# Designing a two-helix binder against a DUF6378 domain-containing protein

What is the target? It is a DUF6378 domain-containing protein from an unclassified member of the Caudoviricetes, and the chain shown may be one domain of it.

Target sequence: MSSKPLRDCCQTLDFLPHRDNCMTNKLEETMEERGNAYGEFSDIAELSQELKKMVFERDARSYSGSQMNATQREAVEMILHKIARAAVGDADHADNWHDIQGYAKLVEDRL

Where does the starting design sit? This 72-residue minibinder lays two helices across the target's helices. Helix 1 places F18, V21, L22 and I25 against a nonpolar patch that includes the target's L51, V55, I83 and A87, while D8 and D11 form salt bridges with the target's R58. Helix 2 runs past the target's W97, Q101, A104 and L111.

Starting design: MVDESELDPDDLDTLRRFRAVLDQIKRVRAANGSPGSARALAEALDQVARLFARLLVRRRRAERAAAERDGS

Backbone model:
């Protein structure tokens, strides 16, 4: 766990603004060092991991027979990662949104 | 059809927090993206929010069904 506190209301890391300024503030204020490839990946990874925690932590505490299967988990992980990339990285990459919709439909059709 | 009334308060709180993050992303990209890109994003994120709600409801239904098998 990071030594920095997590924000109470949205469970985001403190380098991410909470819900009013989450990804916009970080992206628009991308400075010298935080805008390089290593900083961007780190921000993507942090957001991706927070989203996975929201979704999977509750599933992991569920009755074991009700937990998501491997196909569902993999598809949801792909969705959450692409959301994180789109929020932090290149917003104009249209394929991300098509991919997200495709994975979501795949899971929905198998529910 | 998703029936969120089946969710307990902890699941409703988690769903609310998840939606709040997605809503912030939509606002950011509406301010910074092309109109077409912003619409596509909003549609995709709305679909994801509905999917998460459906997954939570499915979990509760599966637990209820398992309990009924155990009790019969």

How are changes judged? Structures and verdicts alike come from a prediction model's assessment of the interface; nothing was measured. Each step mutates the parent sequence, meaning the best-ranked design so far, and mutations are kept only when the result ranks better.

## 1. D10S, L45Q and R54Y

What happens when helix 1 takes D10S and helix 2 takes L45Q and R54Y? The variant ranks far worse, so the parent sequence stays. There, L45 packs on the target's I83, R54 packs on the target's L111, and D10 only grazes the target's R58. The variant has no trustworthy modelled pose, so its new contacts are unknown. Polar Q45 may suit nonpolar I83 poorly, but three mutations arrive together.

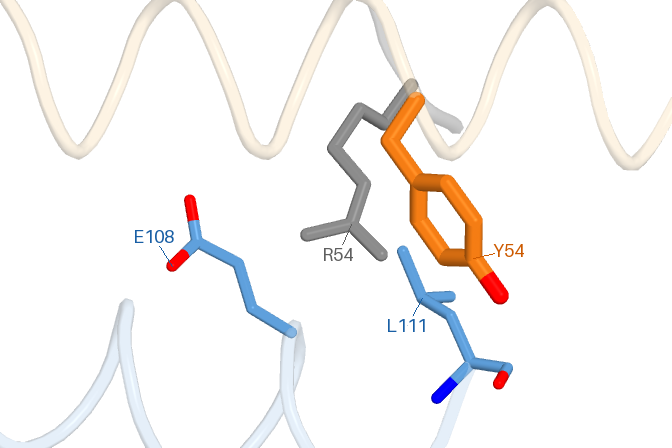
Close-up of R54Y laid onto the earlier pose, old side chain gray, new one orange, target residues E108 and L111 blue. These views use one predicted model apiece and draw its polar contacts as dashes; the text goes by what most predictions agree on, which may be fewer bonds.

## 2. R27E, L41N and A62P

How does the parent sequence respond to R27E in helix 1 with L41N and A62P in helix 2? It is predicted to bind far worse, and none of the three is kept. L41 had packed on the target's W97 and A62 on the target's S66, while R27 had no steady contact. No reliable placement emerges for the variant. Proline tends to disrupt helices, so P62 is one suspect among three.

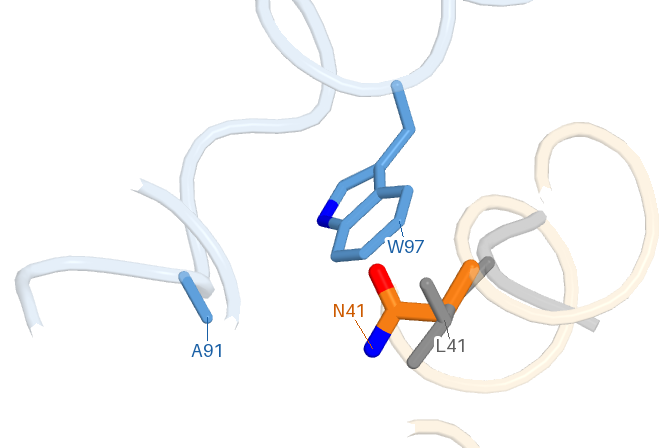
Close-up of L41N with target residues A91 and W97.

## 3. D11E, I25L and R59A

Can the design take D11E and I25L in helix 1 plus R59A in helix 2? The combination comes out far behind in the prediction, and the parent sequence is unchanged. In it, D11 forms a salt bridge with the target's R58, I25 packs on the target's A87, and R59 packs on the target's S62. The variant's own contacts cannot be read with confidence. The size of the drop is unexplained: E11 keeps the charge and L25 stays nonpolar.

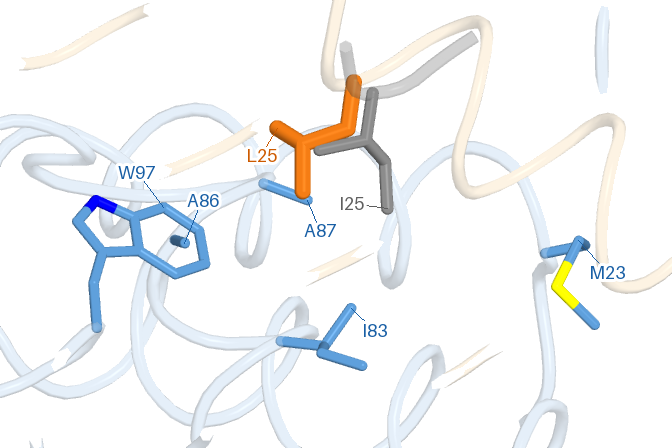
Close-up of I25L with target residues M23, I83, A86, A87 and W97.

## 4. Q24E, V28F and R29K

What do Q24E, V28F and R29K do along helix 1? Together they rank worse, and the parent sequence stands. K29 keeps R29's side-chain hydrogen bonds to the backbone of the target's A86, A87 and G89, but its packing moves from A91 to A87. Positions 24 and 28 lack steady target contacts before and after. Binder R59 even gains a salt bridge with the target's D59, so the contacts do not account for the loss.

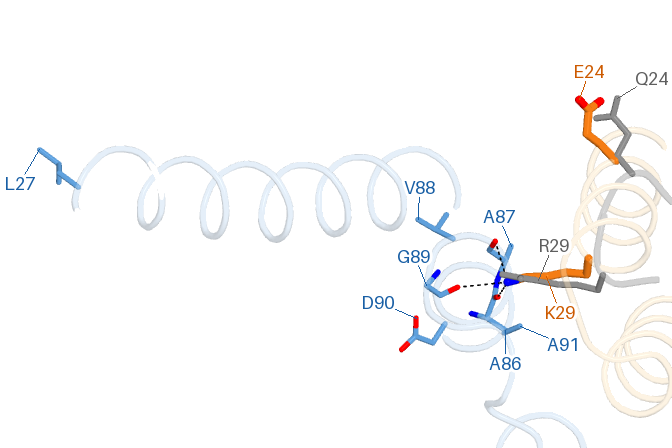
Close-up of R29K and Q24E with target residues L27, A86, A87, V88, G89, D90 and A91.

## 5. V28W, R29F and Q47R

What if V28W and R29F enter helix 1 while Q47R enters helix 2? This variant ranks far worse and is dropped. R29 had hydrogen-bonded to the target's backbone at A86, A87 and G89, and Q47 to the backbone of Q101, with packing on Q101 and A104. The model commits to no pose for the replacements. W28 is much bulkier than valine, which may be hard to accommodate, though the other two changes could matter as much.

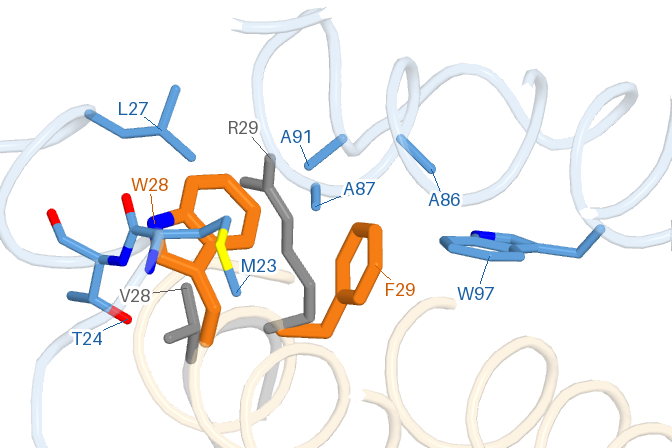
Close-up of R29F and V28W laid onto the earlier pose, with target residues M23, T24, L27, A86, A87, A91 and W97.

## 6. L51A

What does L51A, a single mutation in helix 2, do? It is predicted to bind far worse, and L51 remains. That leucine packs on the target's A104, V107 and E108, whereas the alanine variant yields no dependable pose. Alanine's much smaller side chain probably cannot fill the same space. With nothing else changed, the predicted loss belongs to this mutation.

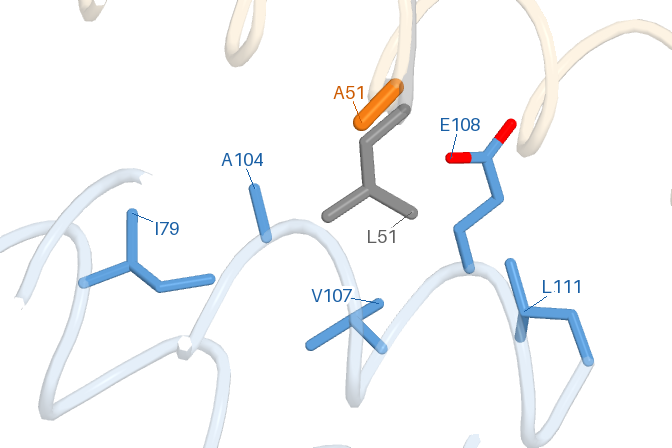
Close-up of L51A with target residues I79, A104, V107, E108 and L111.

## 7. V21A

And V21A, alone in helix 1? It ranks far worse, so V21 stays. The valine packs on the target's L51; with alanine, the model no longer places the binder confidently. The lost nonpolar bulk is the likely reason, and again a single mutation carries the whole effect.

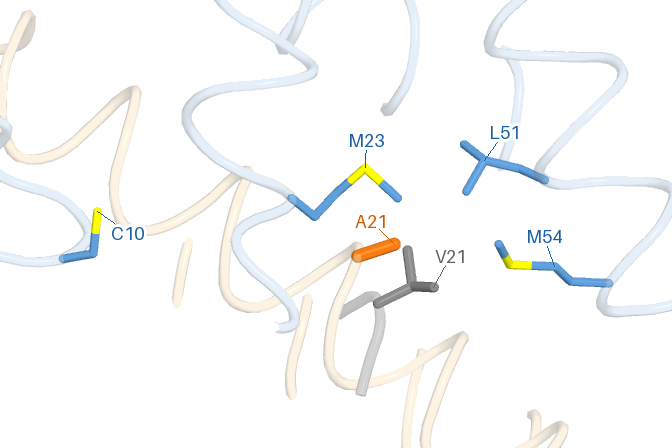
Close-up of V21A with target residues C10, M23, L51 and M54.

## 8. A40L

What does A40L change near the start of helix 2? The variant ranks better, and L40 joins the parent sequence. A40 hardly reached the target's W97, while L40 packs on it, probably because leucine offers more nonpolar surface to the aromatic ring. Elsewhere, binder D11 and L56 now pack on the target's R58, and binder R59 on the target's D59.

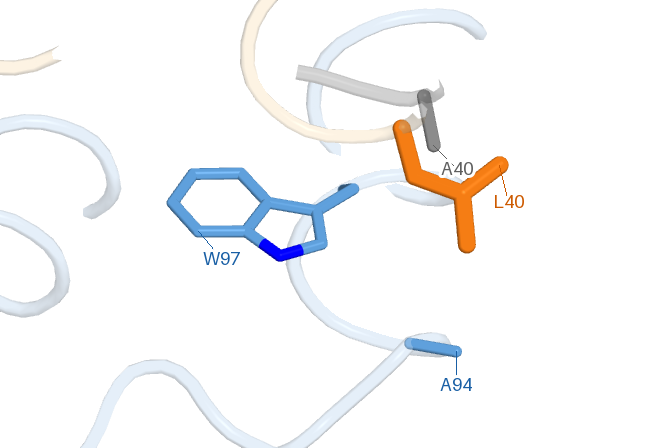
Close-up of A40L with target residues A94 and W97.

## 9. L41A, Q47R and A67R

With L40 in place, what do L41A, Q47R and A67R bring to helix 2? They come out ahead in the prediction, and all three are carried forward. A41 still packs on the target's W97. R47 keeps a hydrogen bond to Q101 and packing on Q101 and A104, and adds a salt bridge with the target's E108. R67 finds no steady contact. Binder R58 gains a hydrogen bond to the backbone of the target's S66, though R29 loses those to A86, A87 and G89. The new charge pairing at E108 may help, but the step does not isolate it.

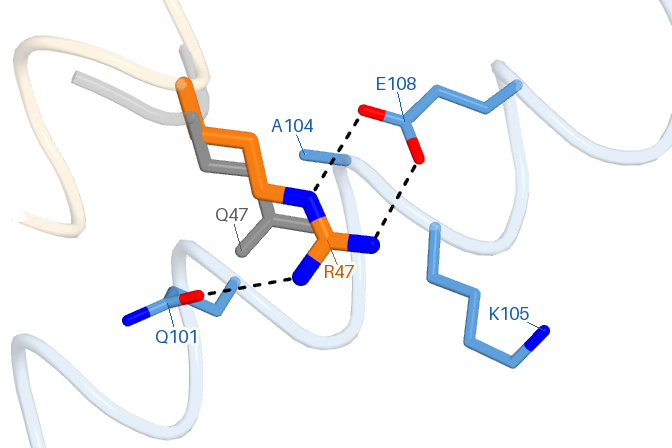
Close-up of Q47R with target residues Q101, A104, K105 and E108.

## 10. Q24Y, L51A and L55F

How does the new parent sequence handle Q24Y in helix 1 with L51A and L55F in helix 2? It ranks worse, and the three are discarded. Q24 had packed on the target's L27 and E28 and hydrogen-bonded to E28; Y24 packs on L16 instead. A51 swaps A104 and V107 for E108, and F55 trades M68 for R58, D59 and L111. The whole pose shifts, costing L22 its contact with I83 and L40 its contact with W97. The smaller A51 may contribute, but the shift blurs any single cause.

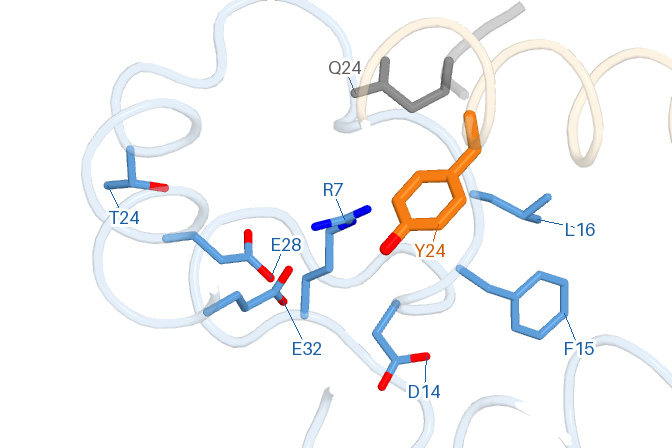
Close-up of Q24Y with target residues R7, D14, F15, L16, T24, E28 and E32.

## 11. Q24R, I25W and E63V

What follows from Q24R and I25W in helix 1 and E63V in helix 2? The variant is predicted to bind far worse, leaving the parent sequence as it was. R24 loses the contacts with the target's L27 and E28. W25 still packs on A87 and also reaches L47 and V88. V63 gives up E63's salt bridge with the target's R58, and uncharged valine cannot replace it; that may be part of the loss.

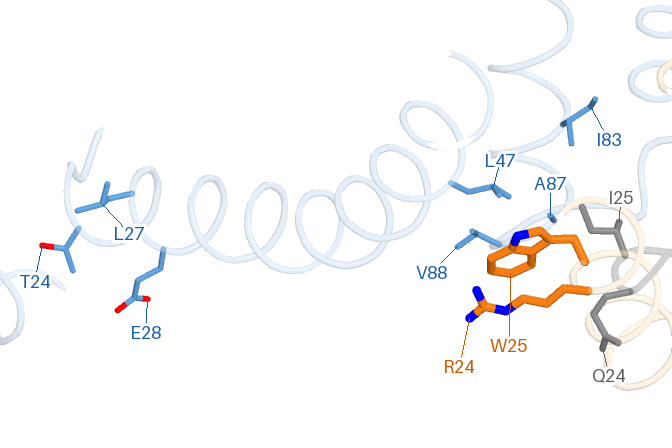
Close-up of I25W and Q24R with target residues T24, L27, E28, L47, I83, A87 and V88.

## 12. L22G, F52H and R58T

Does the design tolerate L22G in helix 1 with F52H and R58T in helix 2? It ranks far worse, and all three are rejected. L22 had packed on the target's I83, F52 on V55, and R58 on L111, with a hydrogen bond to the backbone of S66. No credible pose replaces these contacts. Lost nonpolar surface at 22 and 52 is a reasonable suspicion, with the blame shared.

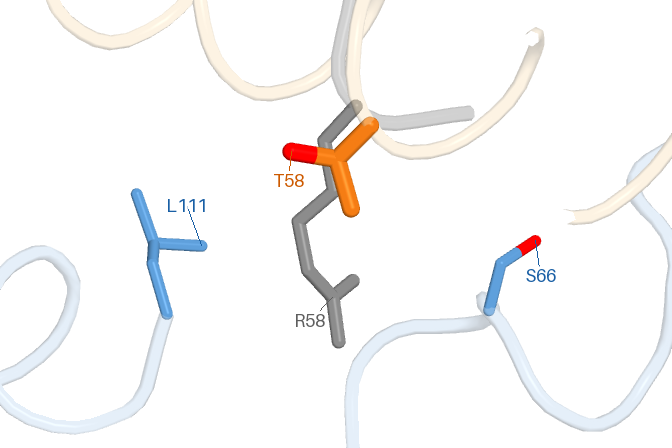
Close-up of R58T laid onto the earlier pose, with target residues S66 and L111.

## 13. R60Q

What does R60Q do in helix 2? It ranks about the same, so the parent sequence keeps R60. Arginine and glutamine alike only skim the target's R58, which probably explains why the swap matters so little.

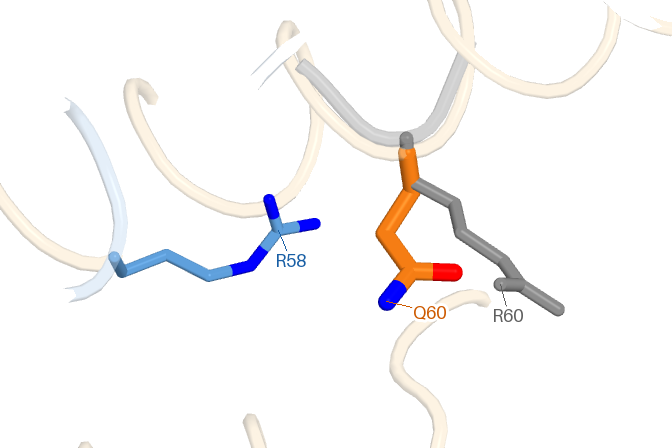
Close-up of R60Q with target residue R58.

## 14. D13M, V21Y and L45Y

What if D13M and V21Y go into helix 1 and L45Y into helix 2? The result comes out far behind in the prediction, and nothing is kept. V21 sits lightly against the target's L27, L47 and L51, L45 packs on I83 and W97, and D13 has no steady contact. The variant's pose is too uncertain to interpret. Tyrosine is larger than valine or leucine and may not fit here, but the mutations are not separated.

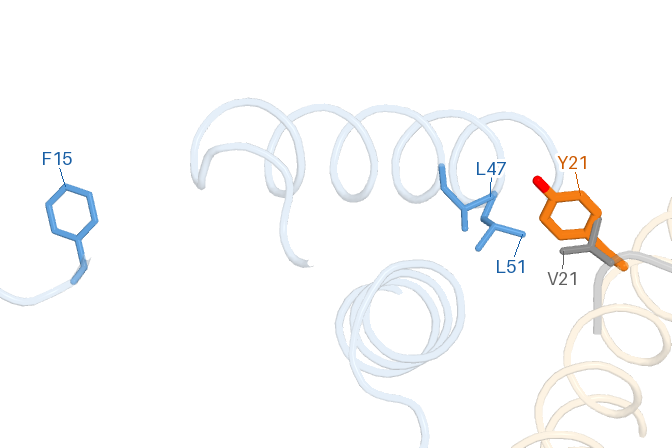
Close-up of V21Y with target residues F15, L47 and L51.

## 15. D10E, D13E and A44S

How do D10E and D13E in helix 1 fare alongside A44S in helix 2? Together they rank better, and all three enter the parent sequence. E10 forms salt bridges with the target's R58 and R61, where D10 had no steady contact; E13 still has none. S44 keeps packing on W97 and Q101, gains a hydrogen bond to Q101, and gives up I100. Binder D8 also gains a salt bridge with the target's R58. Glutamate's longer acidic side chain may explain part of the gain.

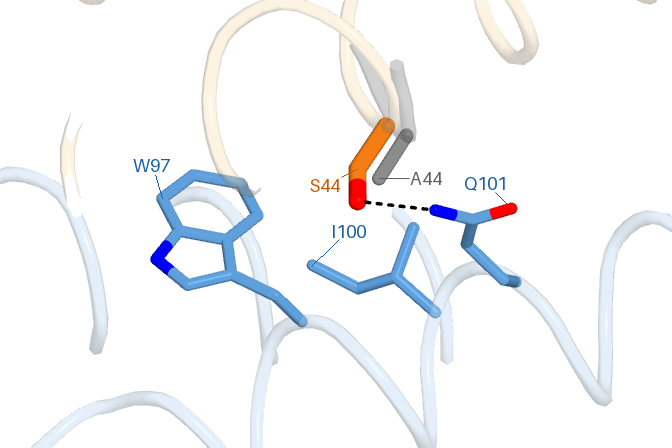
Close-up of A44S with target residues W97, I100 and Q101.

## 16. R29V, G33A and F52M

What do R29V in helix 1, G33A in the loop and F52M in helix 2 do to the updated parent sequence? The variant ranks about the same and is not carried forward. V29 loses R29's hydrogen bond to the backbone of the target's A86, but keeps W97 and adds A91. A33 also packs on A91, and M52 holds on to V55. Binder S34 and S37 gain hydrogen bonds to the target's D92, while S44 loses W97. Gains and losses may simply offset each other.

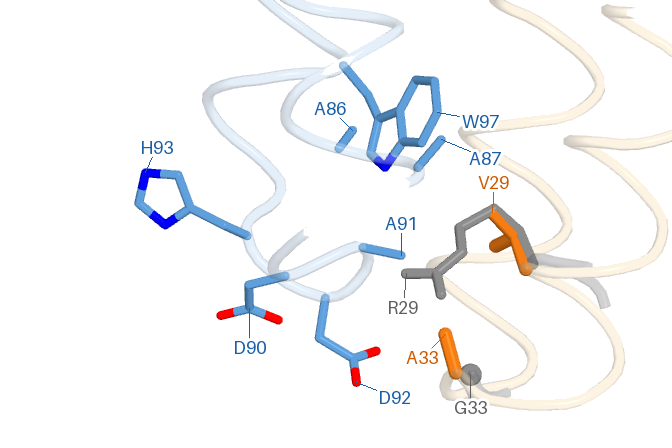
Close-up of R29V and G33A with target residues A86, A87, D90, A91, D92, H93 and W97.

## 17. F18H, L22N and A66F

Finally, what do F18H and L22N in helix 1 do with A66F in helix 2? They rank far worse, and the parent sequence stays. F18 packs on the target's L51, M54, V55 and L80, L22 on I83, and A66 on Y63. The variant has no pose worth trusting. More polar side chains at 18 and 22 probably suit this nonpolar patch badly, though A66F may also contribute.

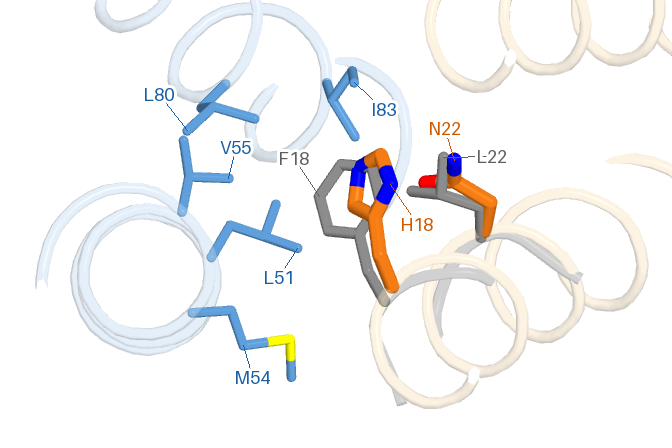
Close-up of F18H and L22N laid onto the earlier pose, with target residues L51, M54, V55, L80 and I83.

## Which design ranks best overall?

It is the parent sequence left by step 15, carrying D10E, D13E, A40L, L41A, A44S, Q47R and A67R. It ranks far better than the starting design, with a confidently predicted interface.

Final design: MVDESELDPEDLETLRRFRAVLDQIKRVRAANGSPGSARLAAESLDRVARLFARLLVRRRRAERAARERDGS

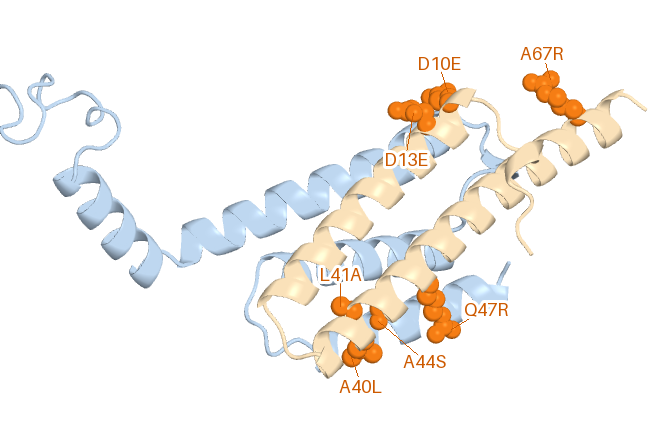
The whole final complex, target pale blue and binder pale orange, with side chains that differ from the start as orange spheres.

## What does this target want from a binder?

The predictions favor a nonpolar core. In helix 1, F18, V21, L22 and I25 face the target's L51, M54, V55, I83 and A87; in helix 2, L45, L51 and F52 continue it. The evidence is firmest at V21 and L51, where trimming to alanine alone ranks far worse. Polar replacements at 18, 22 and 45 appear only in losing combinations, so avoiding them is sensible but less certain. Position 52 seems to accept methionine.

Around the target's W97, the predictions favor leucine at 40, while small A41 and S44 are compatible with better ranking. Near the target's R58 and R61, acidic side chains at 8, 10, 11 and 63 look well suited. Arginine at 47 can pair with the target's E108, although it also appears in a losing combination.

What is best avoided? Shrinking V21 or L51, above all. Added bulk at 21 or 28 and proline at 62 also look risky, but those warnings come from mutations tested together.